# Greasy Contacts Beside Charged Ones: A Nanobody on DNA Polymerase III

A binding site that mixes oily and charged groups sets a hard problem. Oily side chains gain by hiding from water, while charged ones lose by being buried without a partner. The site here poses both demands at once: a helix presents a methionine, a tyrosine and an aspartate close together, and the loops around it add aromatic rings, several acids and a few lysines. A binder has to cover the first kind of surface and answer the second.

The target is DNA polymerase III from Bacillales, an enzyme that copies bacterial DNA; the sequence shown may be one domain of it. The binder is a nanobody, a single antibody domain that makes most of its contacts through three loops, called CDR1, CDR2 and CDR3. Every structure and every verdict below is computed, and no laboratory measurement of binding supports any of them. Residues are numbered sequentially along each chain as shown.

Target sequence: MTMFLYHAILPEDHDHHVSIEEIMGRGINYSTKSNNWYGNGGEIKSQIADMLKPLNAPIWVNFQTAIGVNLEPHKPKSFYFPIFTDKILVFDGNITMNIYDQSFYEDNKFTFEEALDFDTGESLEHWIKLYWNSMMTLEEYLLKKPYLKPEVLVFESIPKEVIGVCENS

Starting nanobody: QVQLVESGGGLVQAGGSLRLSCAASGIILSDSASAWYRQDPGKQRALVARIRYRGRTEYDDSVKGRFTISRDNAKNTVHLQMNSLKPEDTAVYYCNAIDLRYLDEYWGQGTQVTVSS

Predicted starting complex, target first:
């Protein structure tokens, strides 16, 4: 049975909108993905996550180039494509959302050494280590689905030839 | 389109209460941080109360103990219960939400609160 992954289609008035025509013509890659998954807080998280990469993480993991996907379609429509690579990891998206919440409140004052008070007084380093500890393969995730809000990342460009658009409700 | 619609403002006597409501469409408030701001003429909007992603609440010192922010995830609304109102609480109140999935900030149109002595 073919399992599909989904990538968001942002509204045309969104700052990071990339047109359906551009994606269908060029695929989803580093130059065509929007920054909608990685805004200011996402860039900080990605840089610090890359700095704190544990030795057991796959060598191909790079958060600067990762492509965010969902396991379910977006409404009203989304890009979709079959699983074509094993370079897919799942993290606990609840941790990501908490980091983003903190970065907006602190006006992007996050630094590695001076991050403070992520609800519990824990450092950004602590939260990034928890994020790394949540890492699992997609196969492992699908056995138990332990996260209510999985963050699914593809670490390979998605060729245009496999991308479709689905209409949802 | 994301839309935040405030309601519940109006005229009230000092010592009275109002409950502001903010109904959201196009975003999910359980994936968001939400807040109420106030604006006085000629000034920038000032934070009154915030409810964070994990439910932590934060209040301006002038409203602590009198105002309570809450979020109803089932109804996709955020509320500000305003008790023991004072004339100094007179302002336009704005609903604010940050959609944490996309790191986008949204504002409502505001609702007038007027507290008479």
């Amino acid at each position: 049975m073919t399992m599909f992954l989904y990538h968001a289609i942002l509204p045309e008035d969104h700052d990071h909108h990339v047109s359906i025509e551009e994606i269908m013509g060029r695929g989803i890659n580093y130059s065509t993905k929007s920054n909608n998954w990685y805004g200011n807080g996402g860039e900080i998280k990605s840089q610090i996550a890359d700095m704190l990469k544990p030795l057991n993480a796959p060598i191909w993991v790079n958060f600067q180039t990762a492509i965010g996907v969902n396991l379910e379609p977006h409404k009203p429509k989304s890009f979709y494509f079959p699983i074509f690579t094993d370079k897919i990891l799942v993290f606990d998206g609840n941790i990501t959302m908490n980091i983003y919440d903190q970065s907006f409140y602190e006006d992007n004052k996050f630094t590695f050494e001076e991050a403070l008070d992520f609800d519990t007084g824990e450092s950004l380093e602590h939260w990034i280590k928890l994020y790394w500890n949540s890492m699992m393969t997609l196969e492992e995730y699908l056995l138990k689905k332990p996260y209510l809000k999985p963050e699914v990342l593809v670490f390979e460009s998605i060729p245009k030839e496999v991308i479709g658009v689905c209409e949802n409700s | 389109q994301v839309q935040l619609v405030e309601s519940g403002g109006g005229l009230v006597q000092a010592g009275g209460s109002l409950r502001l409501s903010c109904a959201a469409s196009g975003i999910i408030l359980s994936d968001s941080a939400s807040a109420w701001y106030r604006q006085d003429p000629g000034k920038q909007r000032a934070l009154v109360a915030r409810i964070r992603y994990r439910g932590r609440t934060e209040y301006d010192d002038s409203v602590k103990g009198r105002f309570t922010i809450s979020r109803d995830n089932a109804k996709n609304t955020v509320h500000l219960q305003m008790n023991s109102l004072k004339p100094e609480d007179t302002a336009v109140y704005y609903c604010n939400a940050i959609d944490l999935r996309y790191l986008d900030e949204y504002w409502g149109q505001g609702t007038q609160v007027t507290v008479s002595s």

Each trial makes one change to the best design so far, the current lead, and is compared with it.

## The second loop and the acidic patch

Trial 1 changes arginine 56 to histidine. Arg56 sits in CDR2, where it forms a salt bridge with the target's Asp119. Predicted affinity stays about level, and the current lead remains the starting design. His56 packs against the target's Phe118 instead, and the binder's Arg54 now touches that ring too. A plausible reading is that an aromatic contact makes up for the lost charge pair.

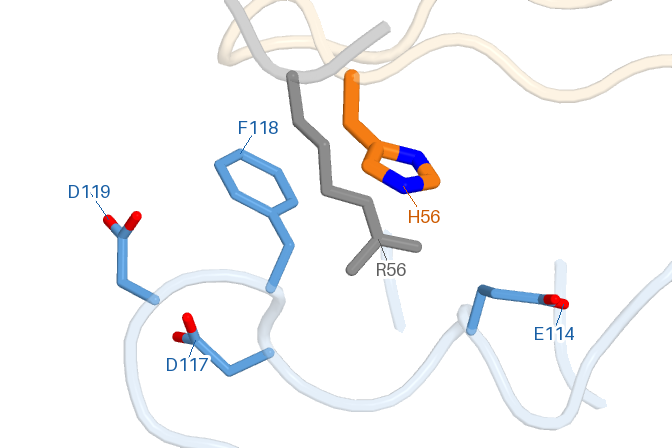
Arginine 56 to histidine, with the old side chain in gray, the new one in orange and the target's Glu114, Asp117, Phe118 and Asp119 in blue. The close-ups each come from a single predicted structure, whose polar contacts are dashed; the discussion ignores those that don't recur across predictions.

Trial 2 changes tyrosine 53 to leucine, also in CDR2. Tyr53 hydrogen-bonds to the target's Asn94 and lies against its Met97, Asn98 and Asp101. The variant is more likely to bind, by the model, and becomes the current lead. Leu53 keeps the three packing contacts, loses the bond to Asn94 and gains a hydrogen bond from its own backbone to Asp101. Leucine's oily side chain probably suits Met97, though the whole pose shifts, so the side chain alone may not account for the gain.

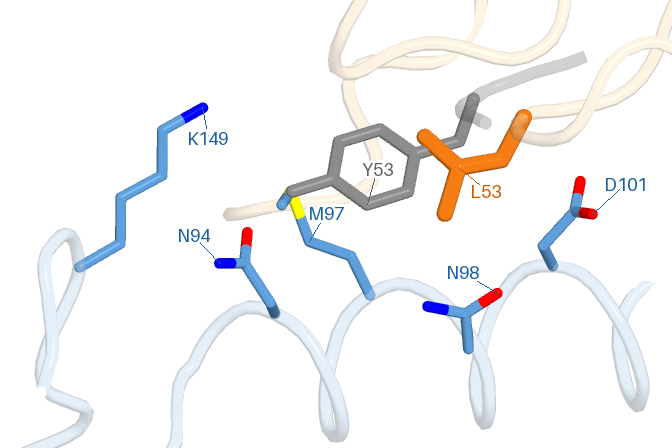
Tyrosine 53 to leucine, with the target's Asn94, Met97, Asn98, Asp101 and Lys149 drawn.

## The helix around Met97 and Asp101

Trial 3 moves to CDR3 and changes leucine 100 to serine. Leu100 rests on the target's Met97, Tyr100 and Asp101. The variant is expected to be a far weaker binder, and the lead stands. The model finds no dependable arrangement for the complex, so there are no new contacts to compare. Serine is small and polar, and it probably cannot replace leucine's oily cover.

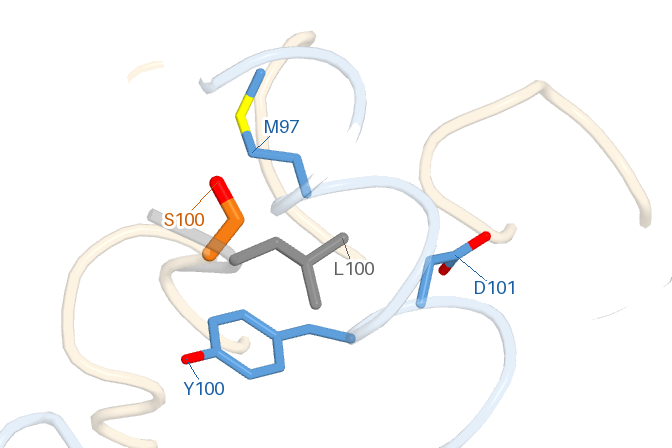
Leucine 100 to serine, laid onto the earlier design's pose, with the target's Met97, Tyr100 and Asp101 drawn.

Trial 4 returns to CDR2 and changes leucine 53 to proline. Leu53 packs on the target's Met97, Asn98 and Asp101, and its backbone hydrogen-bonds to Asp101. By the score, the proline variant is greatly inferior, and it is not carried forward. Again no trustworthy pose emerges. Proline's ring stiffens the backbone, which may disturb a position where the backbone itself makes a contact.

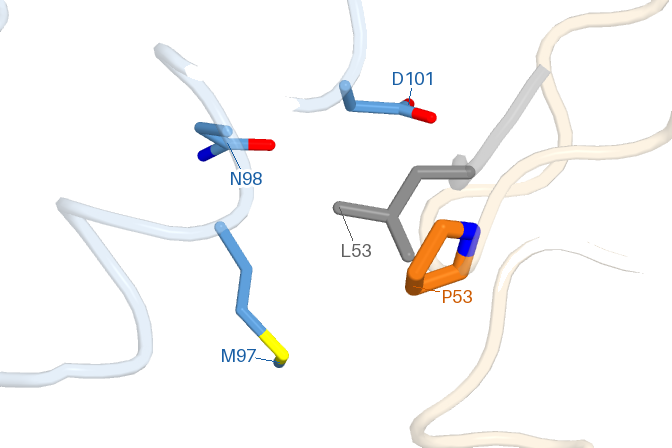
Leucine 53 to proline, with the target's Met97, Asn98 and Asp101 drawn.

Trial 5 tests the same position with leucine 53 to serine, so the same packing and backbone bond are at stake. Predicted affinity falls steeply, and the lead is unchanged. The computed complex is once more too uncertain to read. Serine is much smaller than leucine or the earlier tyrosine, so lost bulk is a likely part of the cause.

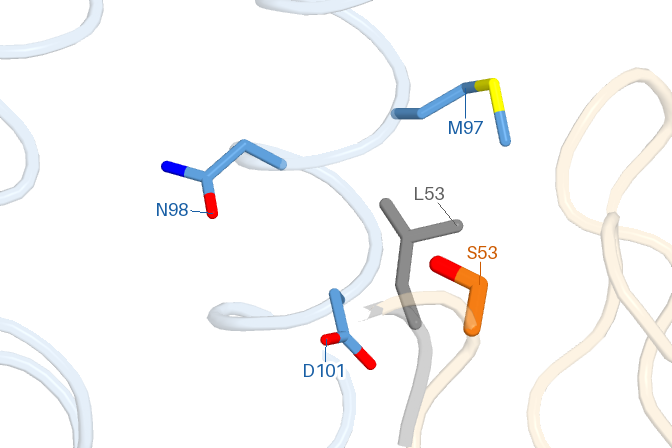
Leucine 53 to serine, with the target's Met97, Asn98 and Asp101 drawn.

Trial 6 changes glutamate 105 to histidine, near the end of CDR3. Glu105 makes no lasting contact with the target. The variant is neither more nor less likely to bind, by the model, to any clear degree, and the lead stays. His105 finds no lasting contact either, so replacing an acid here probably alters little that the target can feel.

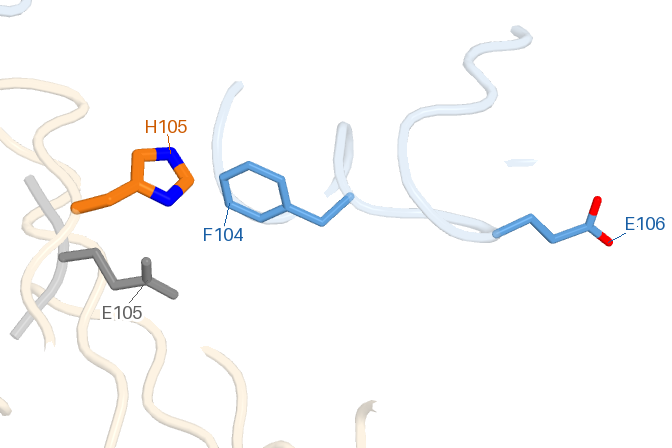
Glutamate 105 to histidine, with the target's Phe104 and Glu106 drawn.

Trial 7 changes arginine 52 to leucine, in CDR2. The side chain of Arg52 hydrogen-bonds to the backbone of the target's Asp101, forms a salt bridge with that same residue, and packs on it and on Tyr105. The leucine variant is expected to be a much weaker binder, and it is dropped. No reliable pose is available. Leucine can offer neither the charge nor the hydrogen bond, which probably leaves Asp101 poorly answered.

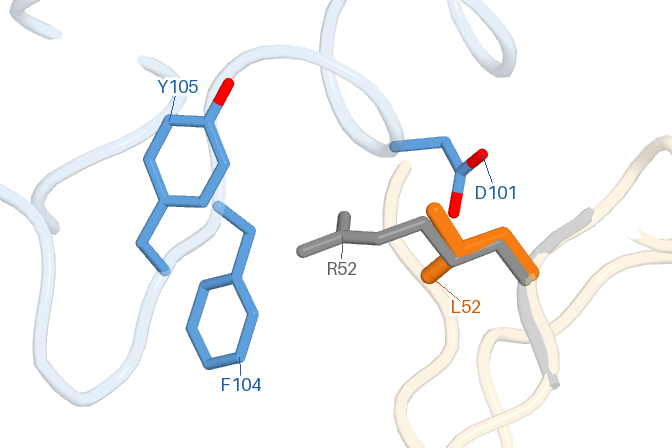
Arginine 52 to leucine, laid onto the earlier design's pose, with the target's Asp101, Phe104 and Tyr105 drawn.

## Met97 and its neighbors

Trial 8 changes arginine 101 to phenylalanine, in the middle of CDR3. Arg101 packs on the target's Met97 and on little else. The variant is superior by the score and becomes the current lead, now with Leu53 and Phe101. Phe101 packs on the target's Gly93, Met97, Lys149 and Pro150. The pose shifts as well: Tyr102 reaches His74, and Asp104 hydrogen-bonds to Asn36 and forms a salt bridge with Lys75, while Arg52 loses its salt bridge with Asp101 but keeps its hydrogen bond. The broad, oily ring probably covers this surface better than arginine does, although the shift may share in the gain.

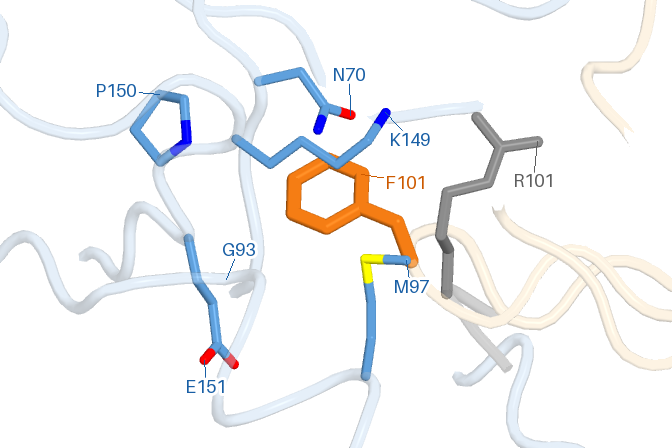
Arginine 101 to phenylalanine, with the target's Asn70, Gly93, Met97, Lys149, Pro150 and Glu151 drawn.

Trial 9 tests leucine 53 to serine again, now in the new lead. Leu53 still packs on the target's Met97, Asn98 and Asp101, with its backbone bonded to Asp101. The variant is less likely to bind, by the model, and the lead stands. This time there is a pose to read: the backbone bond survives, but the packing is gone. Arg50 gains a hydrogen bond to the backbone of the target's Phe104, and Tyr37 and Leu47 make new contacts with its Glu106. These do not appear to repay the lost oily cover.

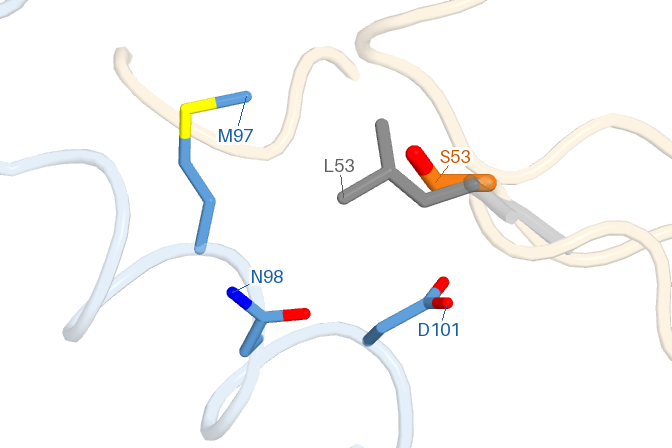
Leucine 53 to serine in the newer lead, with the target's Met97, Asn98 and Asp101 drawn.

Trial 10 changes leucine 100 to glutamine. In this lead Leu100 packs on the target's Met97, Tyr100, Asp101 and Phe104. Predicted affinity drops by a large margin, and the change is set aside. The model offers no firm placement of the variant. Glutamine is longer than serine but still polar, so the loss of oily character is the likelier common thread at this position.

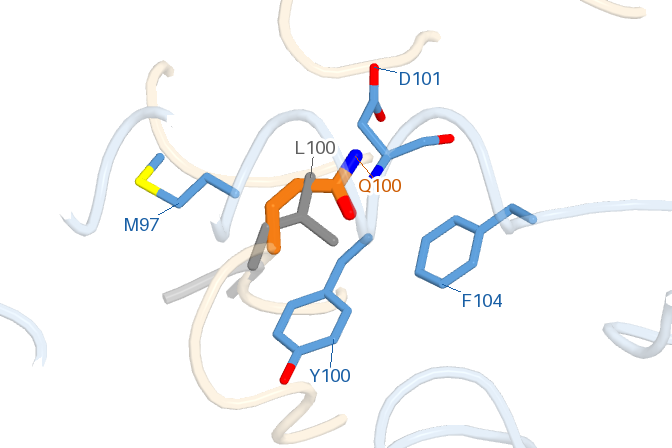
Leucine 100 to glutamine, laid onto the earlier design's pose, with the target's Met97, Tyr100, Asp101 and Phe104 drawn.

## The third loop beside Asn36 and Trp37

Trial 11 changes leucine 103 to phenylalanine. Leu103, in CDR3, packs on the target's Trp37 and Tyr100, and its backbone hydrogen-bonds to Asn36. The variant is inferior by the score, and the lead is kept. Phe103 packs on Asn36, Trp37 and Tyr100, but its backbone bond to Asn36 is gone, as is the hydrogen bond from Asp104 to the same residue. The larger ring may fit only at the expense of these polar contacts.

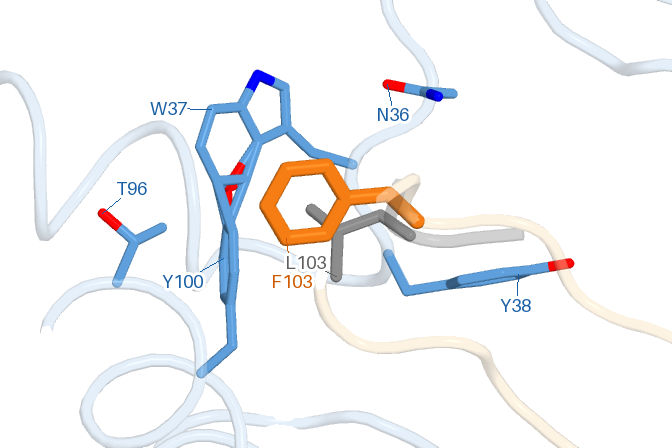
Leucine 103 to phenylalanine, with the target's Asn36, Trp37, Tyr38, Thr96 and Tyr100 drawn.

Trial 12 changes aspartate 104 to tyrosine, the next residue along. Asp104 hydrogen-bonds to the target's Asn36 and forms a salt bridge with its Lys75. The two designs are expected to bind about equally well, so the lead does not change. Tyr104 has only a slight contact with the target's His14. Nearby, Tyr102 trades its backbone bond to Asn36 for a hydrogen bond and packing on Asn70, and the backbone of Leu103 bonds to that of Tyr38. These new contacts may offset the lost charge pair.

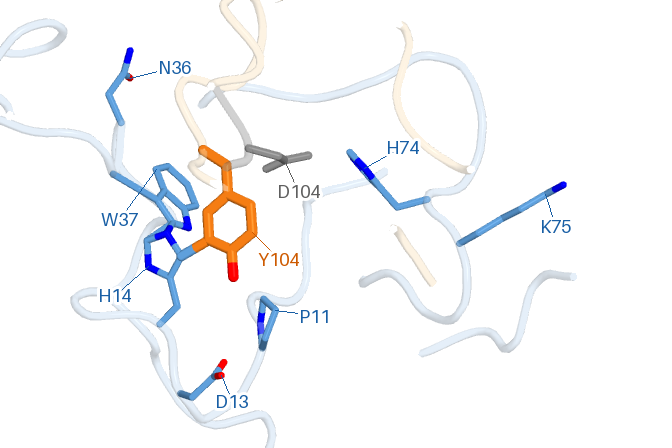
Aspartate 104 to tyrosine, with the target's Pro11, Asp13, His14, Asn36, Trp37, His74 and Lys75 drawn.

## The surface around Phe104

Trial 13 changes isoleucine 98 to valine, at the start of CDR3. Ile98 packs on the target's Tyr38 and Phe104. Predicted affinity barely moves, and the lead remains. Val98 touches the same two rings. Valine is slightly smaller but just as oily, which probably explains why so little changes.

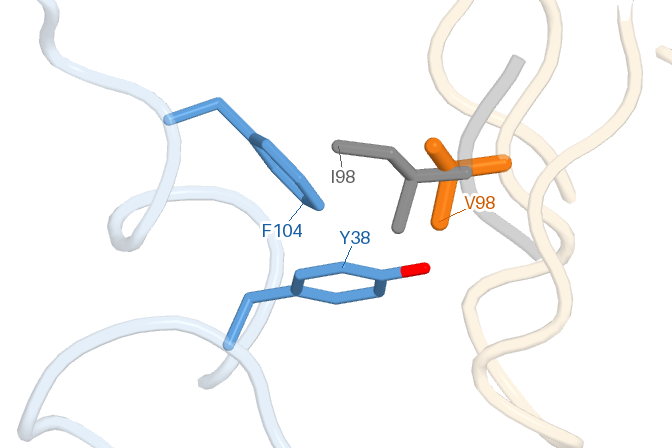
Isoleucine 98 to valine, with the target's Tyr38 and Phe104 drawn.

Trial 14 revisits arginine 52 to leucine in the present lead. Here Arg52 hydrogen-bonds through its side chain to the backbone of the target's Asp101 and packs on Asp101 and Phe104. The variant is far less likely to bind, by the model, and is rejected. Leu52 packs on Phe104 and Tyr105, and Arg50, Arg56 and Glu58 also gain contacts with these rings. Extra packing evidently does not rescue the prediction; the missing hydrogen bond to Asp101 is a likely reason.

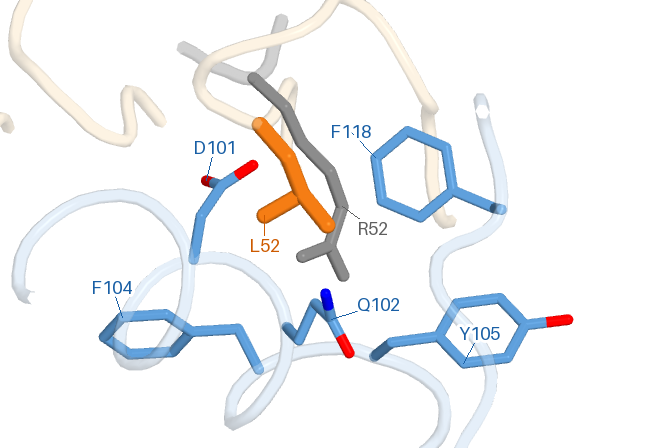
Arginine 52 to leucine in the newer lead, with the target's Asp101, Gln102, Phe104, Tyr105 and Phe118 drawn.

## Pro150 and the base of the second loop

Trial 15 changes phenylalanine 101 to leucine. Phe101 packs on the target's Gly93, Met97, Lys149 and Pro150. The variant is expected to be a weaker binder, and the lead holds. Leu101 still reaches Gly93 and Met97 but no longer Lys149 or Pro150. Farther off, Arg54 loses its salt bridge with Asp119 and its packing on Asn98. Leucine's smaller, non-aromatic side chain probably covers too little here.

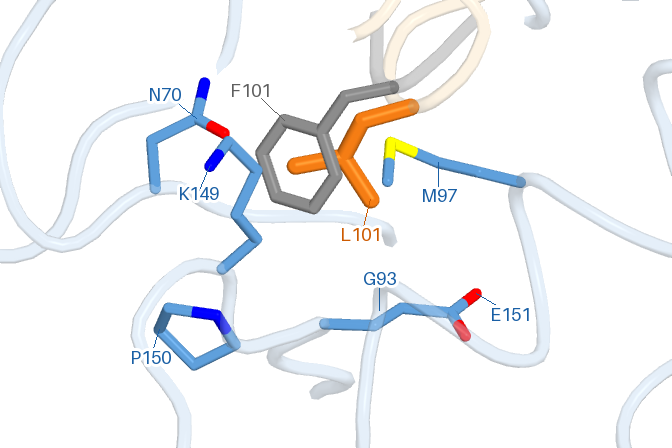
Phenylalanine 101 to leucine, with the target's Asn70, Gly93, Met97, Lys149, Pro150 and Glu151 drawn.

Trial 16 changes arginine 50 to glycine, at the base of CDR2. Arg50 has no lasting contact with the target in this lead. Even so, predicted affinity falls, and the change is not adopted. Gly50 makes no lasting contact either, and the only loss seen is Arg54's packing on Asn98. The contacts do not really explain the result; glycine's flexibility may loosen the loop.

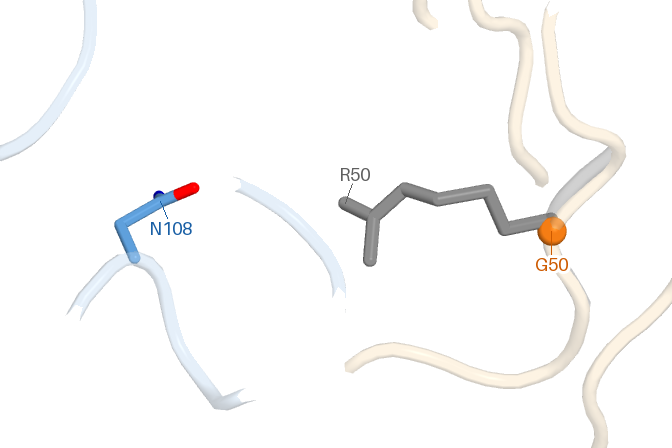
Arginine 50 to glycine, with the target's Asn108 drawn.

Trial 17 changes phenylalanine 101 to tyrosine, with the same four packing contacts at stake. By the score the variant is neither superior nor inferior, and the lead is retained. Tyr101 packs on the target's Met97, Lys149 and Pro150 and adds a side-chain hydrogen bond to the backbone of Pro150. It gives up Gly93, and Asp104 loses its bond to Asn36. Keeping an aromatic ring probably matters more here than the added hydroxyl.

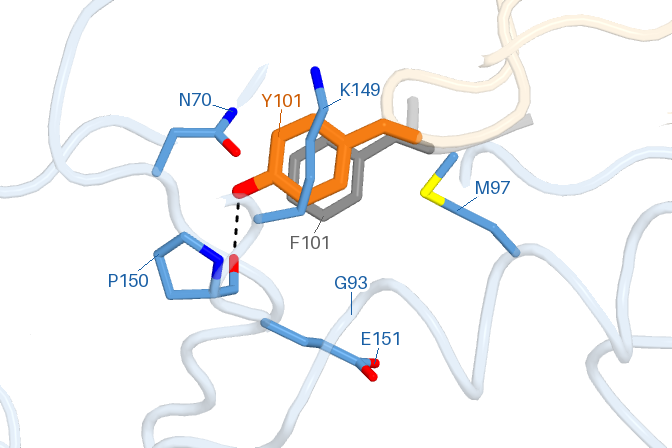
Phenylalanine 101 to tyrosine, with the target's Asn70, Gly93, Met97, Lys149, Pro150 and Glu151 drawn.

## The best design and what the site asks for

The overall best is the lead from trial 8, which carries tyrosine 53 to leucine and arginine 101 to phenylalanine. It is predicted to bind far better than the starting nanobody.

Best design: QVQLVESGGGLVQAGGSLRLSCAASGIILSDSASAWYRQDPGKQRALVARIRLRGRTEYDDSVKGRFTISRDNAKNTVHLQMNSLKPEDTAVYYCNAIDLFYLDEYWGQGTQVTVSS

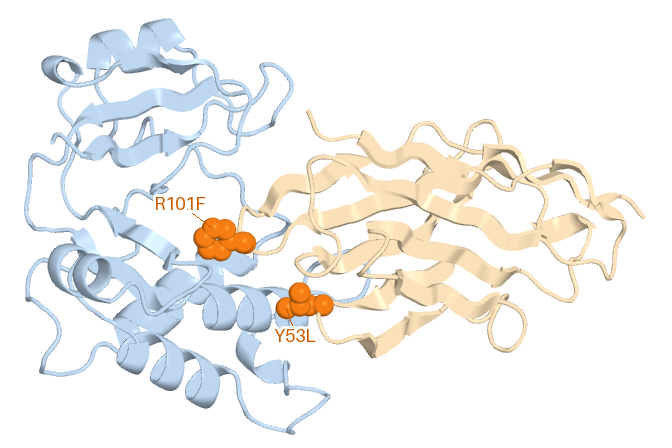
The whole complex of the best design, with the target in pale blue, the binder in pale orange and the side chains that differ from the start as orange spheres.

The predictions favor an oily center with polar anchors around it. Position 100 carries much of that center and wants leucine: serine and glutamine both fail badly. Position 53 also favors leucine, over tyrosine, serine and proline. Position 101 favors an aromatic ring, with phenylalanine and tyrosine about equal and leucine weaker. Arginine was weaker there too, but that comparison, like the one between tyrosine and leucine at 53, includes a shift in pose.

Position 52 needs a side chain that can answer the target's Asp101. Arginine does so, and leucine fails in both leads, even when it finds aromatic rings to pack on. Position 103 prefers leucine to the bulkier phenylalanine.

Other positions look more forgiving. Isoleucine and valine serve equally at 98, as do aspartate and tyrosine at 104, and glutamate and histidine at 105. Arginine and histidine are level at 56, though only in the starting design. Position 50 favors arginine over glycine for reasons the contacts leave open. Arg54 and Asp31 face the target's acids and Lys149 respectively, which makes sense as charge pairing, but neither was varied.

What to avoid, then, is a small or polar side chain over Met97, an oily one in place of the arginine that meets Asp101, and the assumption that more packing always helps.